The response regulator receiver protein CpdR presents a site of mixed chemistry: acidic loops lie alongside exposed aromatic and aliphatic side chains. A binder has to cover the oily surface without paying too much to strip water from the neighboring carboxylates.

Target sequence: MKRILLAEDDNDMRRFLVKALEKAGYHVTHFDNGASAYERLQEEPFSLLLTDIVMPEMDGIELARRATEIDPDLKIMFITGFAAVALNPDSDAPRDAKVLSKPFHLRDLVNEIEKMLIAA

Starting design, a 70-residue helical minibinder: SAKEDIQIFLYLLIRKALKAIARVDDSRVVERLMEMLNRKLDEFVEEDPSNAEFAERVKRMVERFRRARQ

Folding the sequences together gives this model.
């Protein structure tokens, strides 16, 4: 069972994503802030970091940067990449981080996660 | 249902995008972002016209946000 680390400060979005990802067969460890997610990443490995970009204190771009330093193989996906691109075009996000840029469709999110996590 | 989950996800994404846009000072950037959100909602309806009523509710949320900024 692949393990997802979720950092999302919006309670409704976080609960929705946990339910959707568990239904898709993933184990989800979730936090409402980047600092707690980063602390957990230092304790155990994950297959994917799924994070919102706009969060107080430690935003998702900084979380992703630090996460890549801990585990260069960790896959990274930003939930609200549309707004992040508009606000921070020159961000320090890791080069291979996936930004969800397609229409807002749950099936696309799950499909993209599956594509990122399927190993040959 | 899968259709309800898709609509909920889209609503939550747009709500979060509006919160991020609230931090943008340049009103011309804000207007472009709002137009992009509305265009994505139009595409959502084009993919499945039964989403039209839902999309109109979300567009009203976007418009309320635009008015509150002024």
């Amino acid at each position: 069972m692949k393990r997802i680390l979720l950092a999302e400060d919006d309670n409704d979005m976080r609960r929705f994503l946990v339910k959707a990802l568990e239904k898709a067969g993933y184990h989800v460890t979730h936090f409402d802030n980047g600092a707690s997610a980063y602390e957990r990443l230092q304790e155990e490995p994950f297959s994917l970091l799924l994070t919102d970009i706009v969060m107080p204190e430690m935003d998702g771009i900084e979380l992703a940067r630090r996460a890549t330093e801990i585990d260069p193989d960790l896959k990274i996906m930003f939930i609200t990449g549309f707004a992040a691109v508009a606000l921070n075009p020159d961000s320090d996000a890791p080069r291979d981080a996936k930004v969800l840029s397609k229409p807002f469709h749950l099936r696309d999110l799950v499909n993209e996660i599956e594509k990122m996590l399927i190993a040959a | 249902s899968a259709k309800e989950d898709i609509q909920i996800f889209l609503y939550l994404l747009i709500r979060k995008a509006l919160k991020a846009i609230a931090r943008v000072d340049d009103s011309r950037v804000v207007e472009r972002l709002m137009e992009m959100l509305n265009r994505k909602l139009d595409e959502f309806v084009e993919e499945d016209p039964s989403n039209a009523e839902f999309a109109e509710r979300v567009k009203r949320m976007v418009e309320r946000f635009r008015r509150a900024r002024q």

All structures and outcomes here are computed predictions, and none has been tested by experiment. Each candidate is built from, and compared with, the best design so far, called the incumbent.

## Candidate 1: Ile8Phe and Lys40Val

Pairing Ile8Phe in helix 1 with Lys40Val in helix 2 makes no appreciable difference in silico. Binder position 8 rests on target Phe16 with either side chain. Binder Val40 keeps the lysine's contact with target Phe104 and adds Phe82 and Pro103. Losses elsewhere, including the salt bridge from binder Lys16 to target Asp9, may offset this gain. The starting design remains the incumbent.

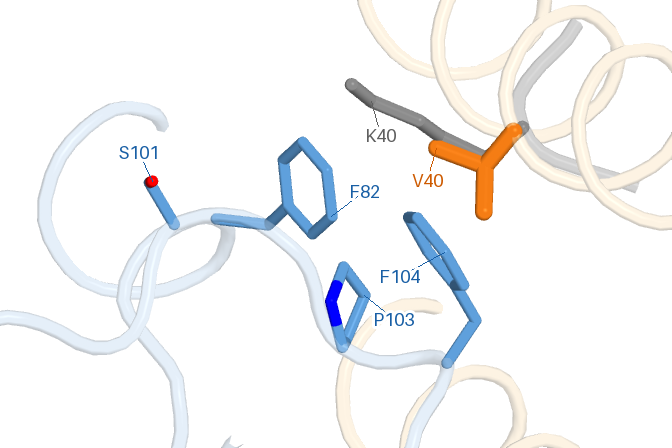
Lys40Val is shown with the old side chain in gray, the new one in orange, and target Phe82, Pro103 and Phe104 in blue. Only one of the repeated predictions is pictured each time, with dashes for its possible hydrogen bonds; the discussion ignores those that don't recur across predictions.

## Candidate 2: Leu33Val and Met36Ala

With Leu33Val and Met36Ala, the design is about as likely to bind, by the model, and neither swap is kept. Both shorten helix 2 side chains. Binder position 33 moves from target Ala86 to Phe82 and Ala83, while position 36 only grazes Phe82 before and after. Binder Val29 picks up target Ala86 and Leu87, so the packing seems simply redistributed.

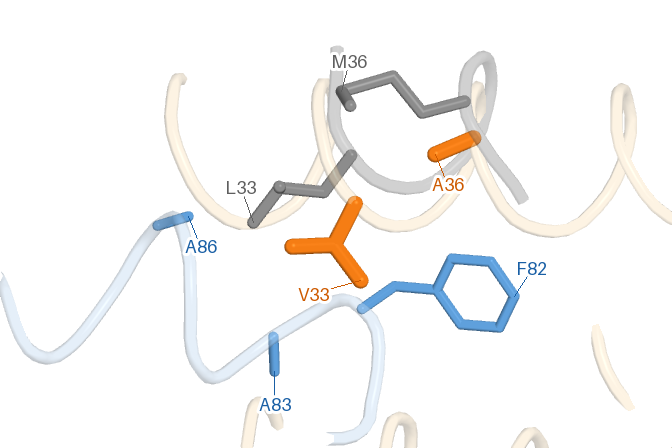
Leu33Val and Met36Ala appear with target Phe82, Ala83 and Ala86.

## Candidate 3: Leu12Phe

Leu12Phe underperforms in silico and is dropped. In helix 1, the binder's leucine fits against target Asp12, Met13 and Phe16. With phenylalanine, the model cannot place the binder reliably. A rigid ring may be too bulky here, though there are no trustworthy new contacts to confirm it.

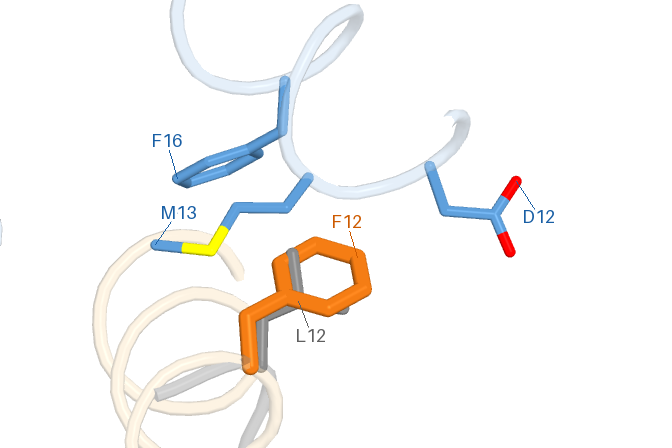
Leu12Phe is drawn beside target Asp12, Met13 and Phe16.

## Candidate 4: Glu47Met

The model rates Glu47Met less likely to bind, so the incumbent stands. The binder's helix 2 glutamate only brushes target His105, yet replacing it leaves the docking uncertain. So faint a contact does not explain the decline, although the lost negative charge could matter.

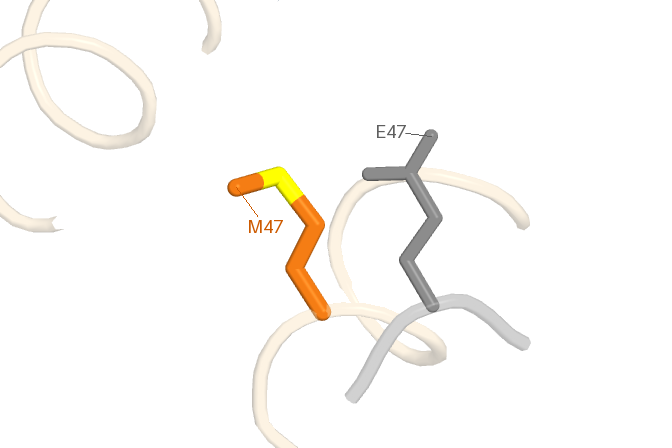
Glu47Met is shown with the old binder laid onto the new pose and no target residue near enough to draw.

## Candidate 5: Ile8Met

Ile8Met performs on a par with the incumbent in silico and is not retained. The flexible methionine lies against target Phe16, as isoleucine does. Binder Ile14 gains contact with target Phe82, but binder Asp26 comes near the like-charged target Asp90. Position 8 appears to tolerate varied hydrophobic shapes.

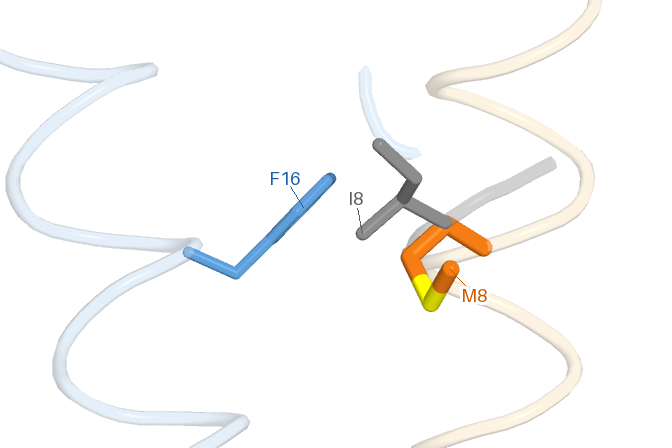
Ile8Met appears next to target Phe16.

## Candidate 6: Ile8Leu

Ile8Leu slightly outperforms the starting design in silico and becomes the incumbent. Both isomers contact target Phe16, so the contacts do not account for the edge. Leucine branches farther from the backbone and generally suits helices better, but methionine also favors helices and brings no gain. A subtle difference in fit is possible.

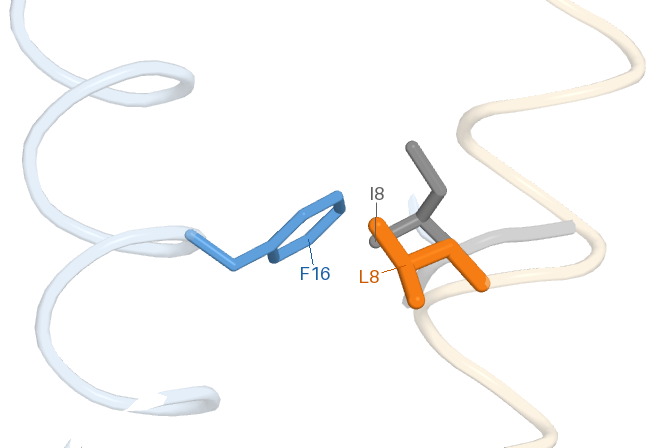
Ile8Leu is drawn with target Phe16.

## Candidate 7: Ala17Arg and Leu37Trp

Together, Ala17Arg and Leu37Trp make binding less likely, by the model, and are discarded. The original binder residues meet target Phe82 from helices 1 and 2. After the swaps the binder shifts, its Arg17 merely skimming target Thr80, Phe82 and Val85, and its Trp37 hardly reaching target Phe104. Crowding around Phe82 is a plausible cause, but neither swap can be blamed separately.

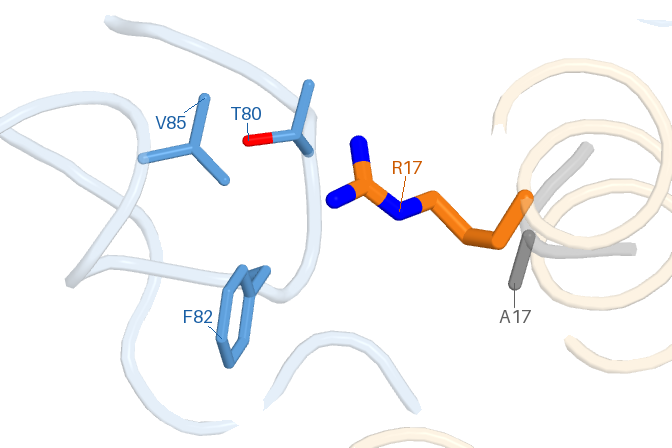
Ala17Arg is shown among target Thr80, Phe82 and Val85.

## Candidate 8: Leu12Trp

Leu12Trp underperforms by a wide margin in silico, and leucine stays. Its packing against target Asp12, Met13 and Phe16 gives way to a complex with no dependable arrangement. Both aromatic replacements fare poorly, the larger one especially, which suggests a size limit at binder position 12.

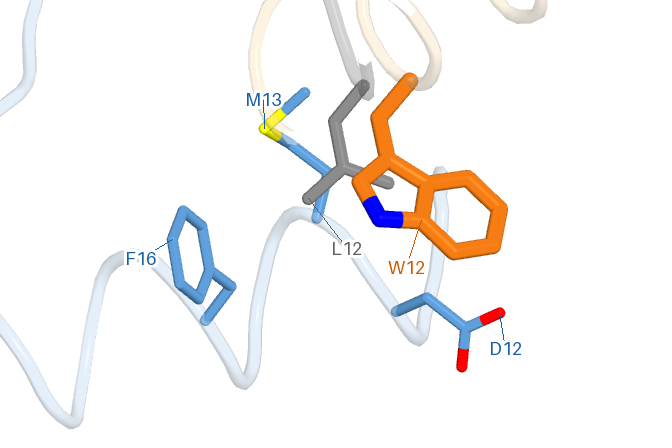
Leu12Trp appears with target Asp12, Met13 and Phe16.

## Candidate 9: Asp5Leu

By the model, Asp5Leu is less likely to bind, and it is set aside. The binder's aspartate, early in helix 1, leans on target Phe16, whereas leucine scarcely reaches that ring. Added hydrophobicity thus buys no packing there. The swap also removes a negative charge near the helix's amino terminus, where such charges are often stabilizing, and this may contribute.

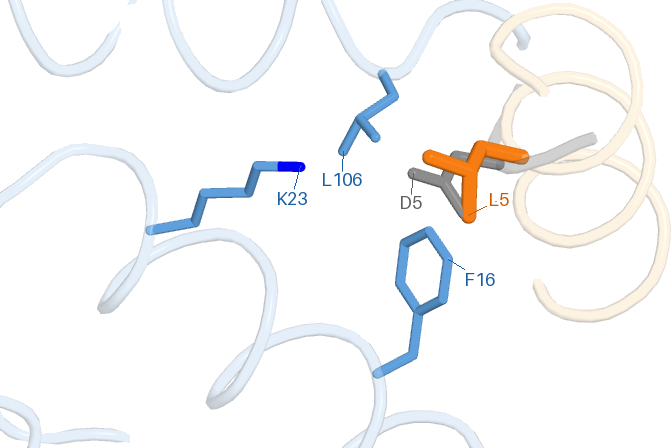
Asp5Leu is drawn with target Phe16, Lys23 and Leu106.

## Candidate 10: Ala20Arg

Ala20Arg outperforms the incumbent in silico and is carried forward with Leu8. The alanine in binder helix 1 has no consistent partner. Arginine forms salt bridges with target Asp9 and Asp52, hydrogen-bonds to the backbone of Val54, and lies against Val54 and Ala83. Its length and positive charge probably let an idle position engage the acidic loops. Binder Leu10, Leu13 and Ile14 also settle onto target Phe82.

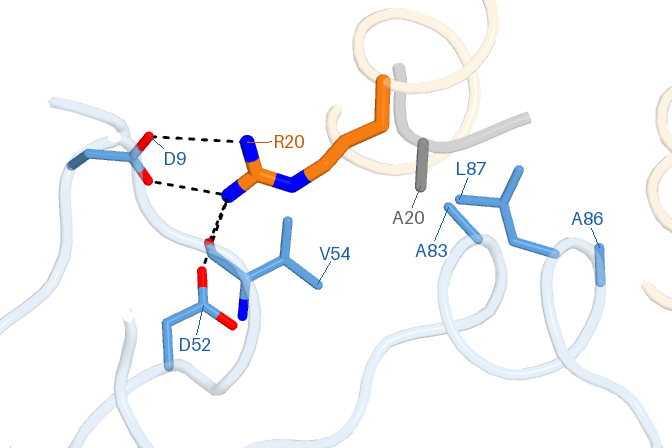
Ala20Arg is shown with target Asp9, Asp52, Val54 and Ala83.

## Candidate 11: Ile6Glu and Lys40Val

Combining Ile6Glu with Lys40Val yields a design more likely to bind, by the model, and both swaps join the incumbent. Binder Ile6 makes only glancing contact with target Leu106 and Arg107. Glutamate nestles against target His105 and Leu106, hydrogen-bonds to the backbone of Leu106 and Arg107, and forms a salt bridge with Arg107. A carboxylate suits this spot, where a target helix begins and backbone amides typically lack partners.

Binder position 40 touches target Phe82 and Phe104 as either lysine or valine. The new contacts center on Glu6, but neither swap is tested alone, so the gain belongs to the pair.

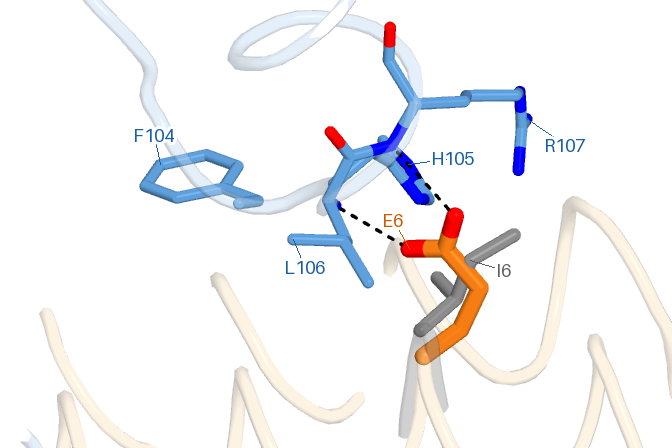
Ile6Glu appears beside target Phe104, His105, Leu106 and Arg107.

## Candidate 12: Leu33Val

On its own, Leu33Val roughly ties with the incumbent in silico and is not adopted. The binder's leucine sits against target Ala86, while valine only just reaches Ala83 and Ala86. Neighbors may compensate: binder Val29 meets target Leu87, and binder Arg32 hydrogen-bonds to the backbone of target Ala86.

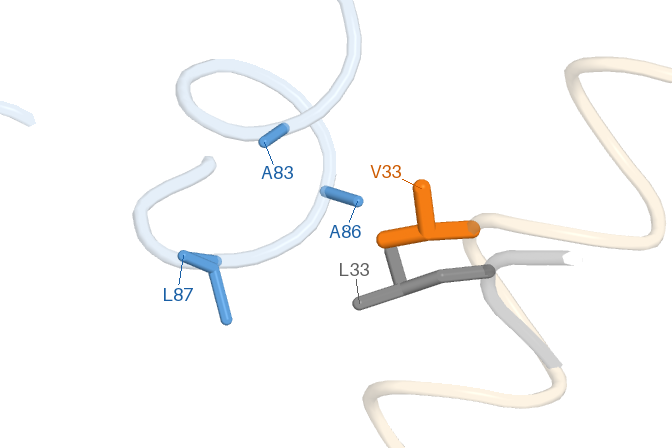
Leu33Val is drawn near target Ala83, Ala86 and Leu87.

## Candidate 13: Lys16Tyr

Lys16Tyr lowers the modelled likelihood of binding and is not kept. The lysine in binder helix 1 forms salt bridges with target Glu8 and Asp52. Tyrosine contacts target Asp52 and Gly81 but offers no charge, and binder Arg20 trades its bridge to Asp52 for one to Asp9. Covering these carboxylates with a neutral ring is probably costly.

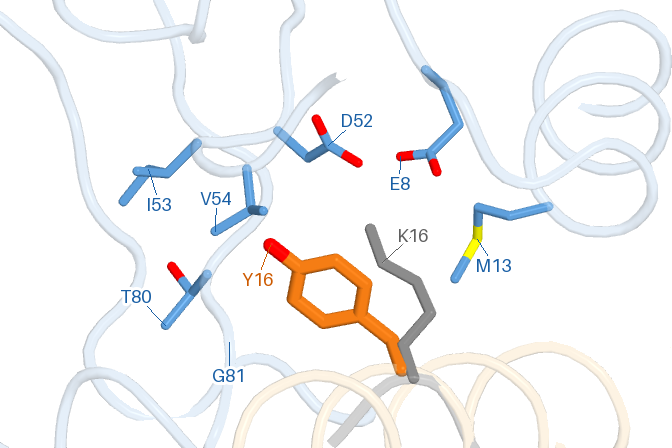
Lys16Tyr is shown with target Glu8, Met13, Asp52 and Gly81.

## Candidate 14: Lys16Arg and Met36Val

Lys16Arg with Met36Val slightly outperforms the incumbent in silico, and both are retained. Binder Arg16 preserves the salt bridges to target Glu8 and Asp52, gives up contact with Met13, and adds a hydrogen bond to the Thr80 backbone. In helix 2, binder Val36 rests on target Phe82, which methionine only grazes. Either change could supply the small gain.

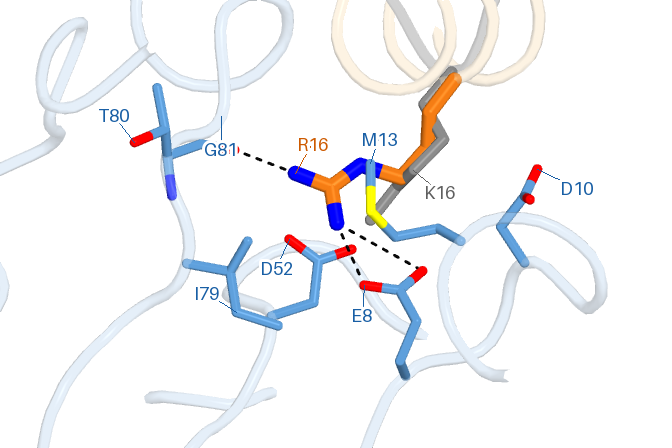
Lys16Arg appears among target Glu8, Asp10, Asp52 and Thr80.

## The resulting design

Candidate 14 is the best overall and, by the model, is far more likely to bind than the starting design. It carries Ile6Glu, Ile8Leu, Lys16Arg, Ala20Arg, Met36Val and Lys40Val, and its interface is predicted with confidence.

Final sequence: SAKEDEQLFLYLLIRRALKRIARVDDSRVVERLMEVLNRVLDEFVEEDPSNAEFAERVKRMVERFRRARQ

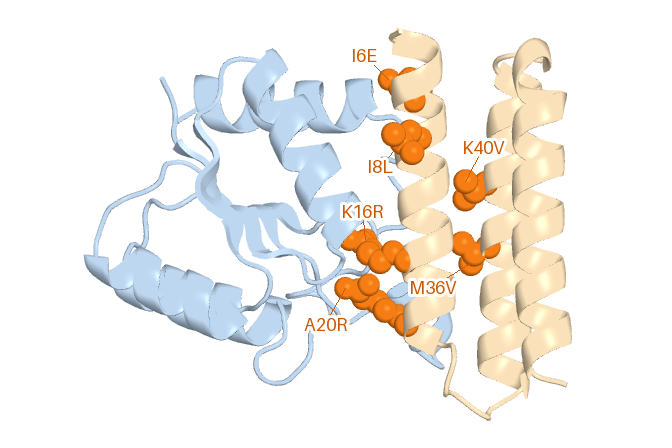
The whole final complex shows the target in pale blue, the binder in pale orange, and side chains that differ from the start as orange spheres.

## What CpdR wants from a binder

The predictions favor positive charge facing the acidic loops, with binder Arg16 and Arg20 pairing with target Glu8 and Asp52. Near the other end of helix 1, they favor glutamate at binder position 6, introduced alongside Val40, to meet target Arg107 and the adjacent backbone.

Between these polar anchors, the modelled interface is hydrophobic. Binder Leu8, Phe9 and Leu12 cover target Phe16, while binder Leu10, Leu13 and Val40 span target Phe82 and Phe104. Binder Ala17, Val36 and Leu37 add to the packing around Phe82, and position 33 accepts leucine or valine.

The predictions disfavor aromatic rings at binder position 12, tyrosine in place of the cation at 16, and enlarging 17 and 37 together. They also argue against trading the binder's peripheral Asp5 or Glu47 for a hydrophobic side chain.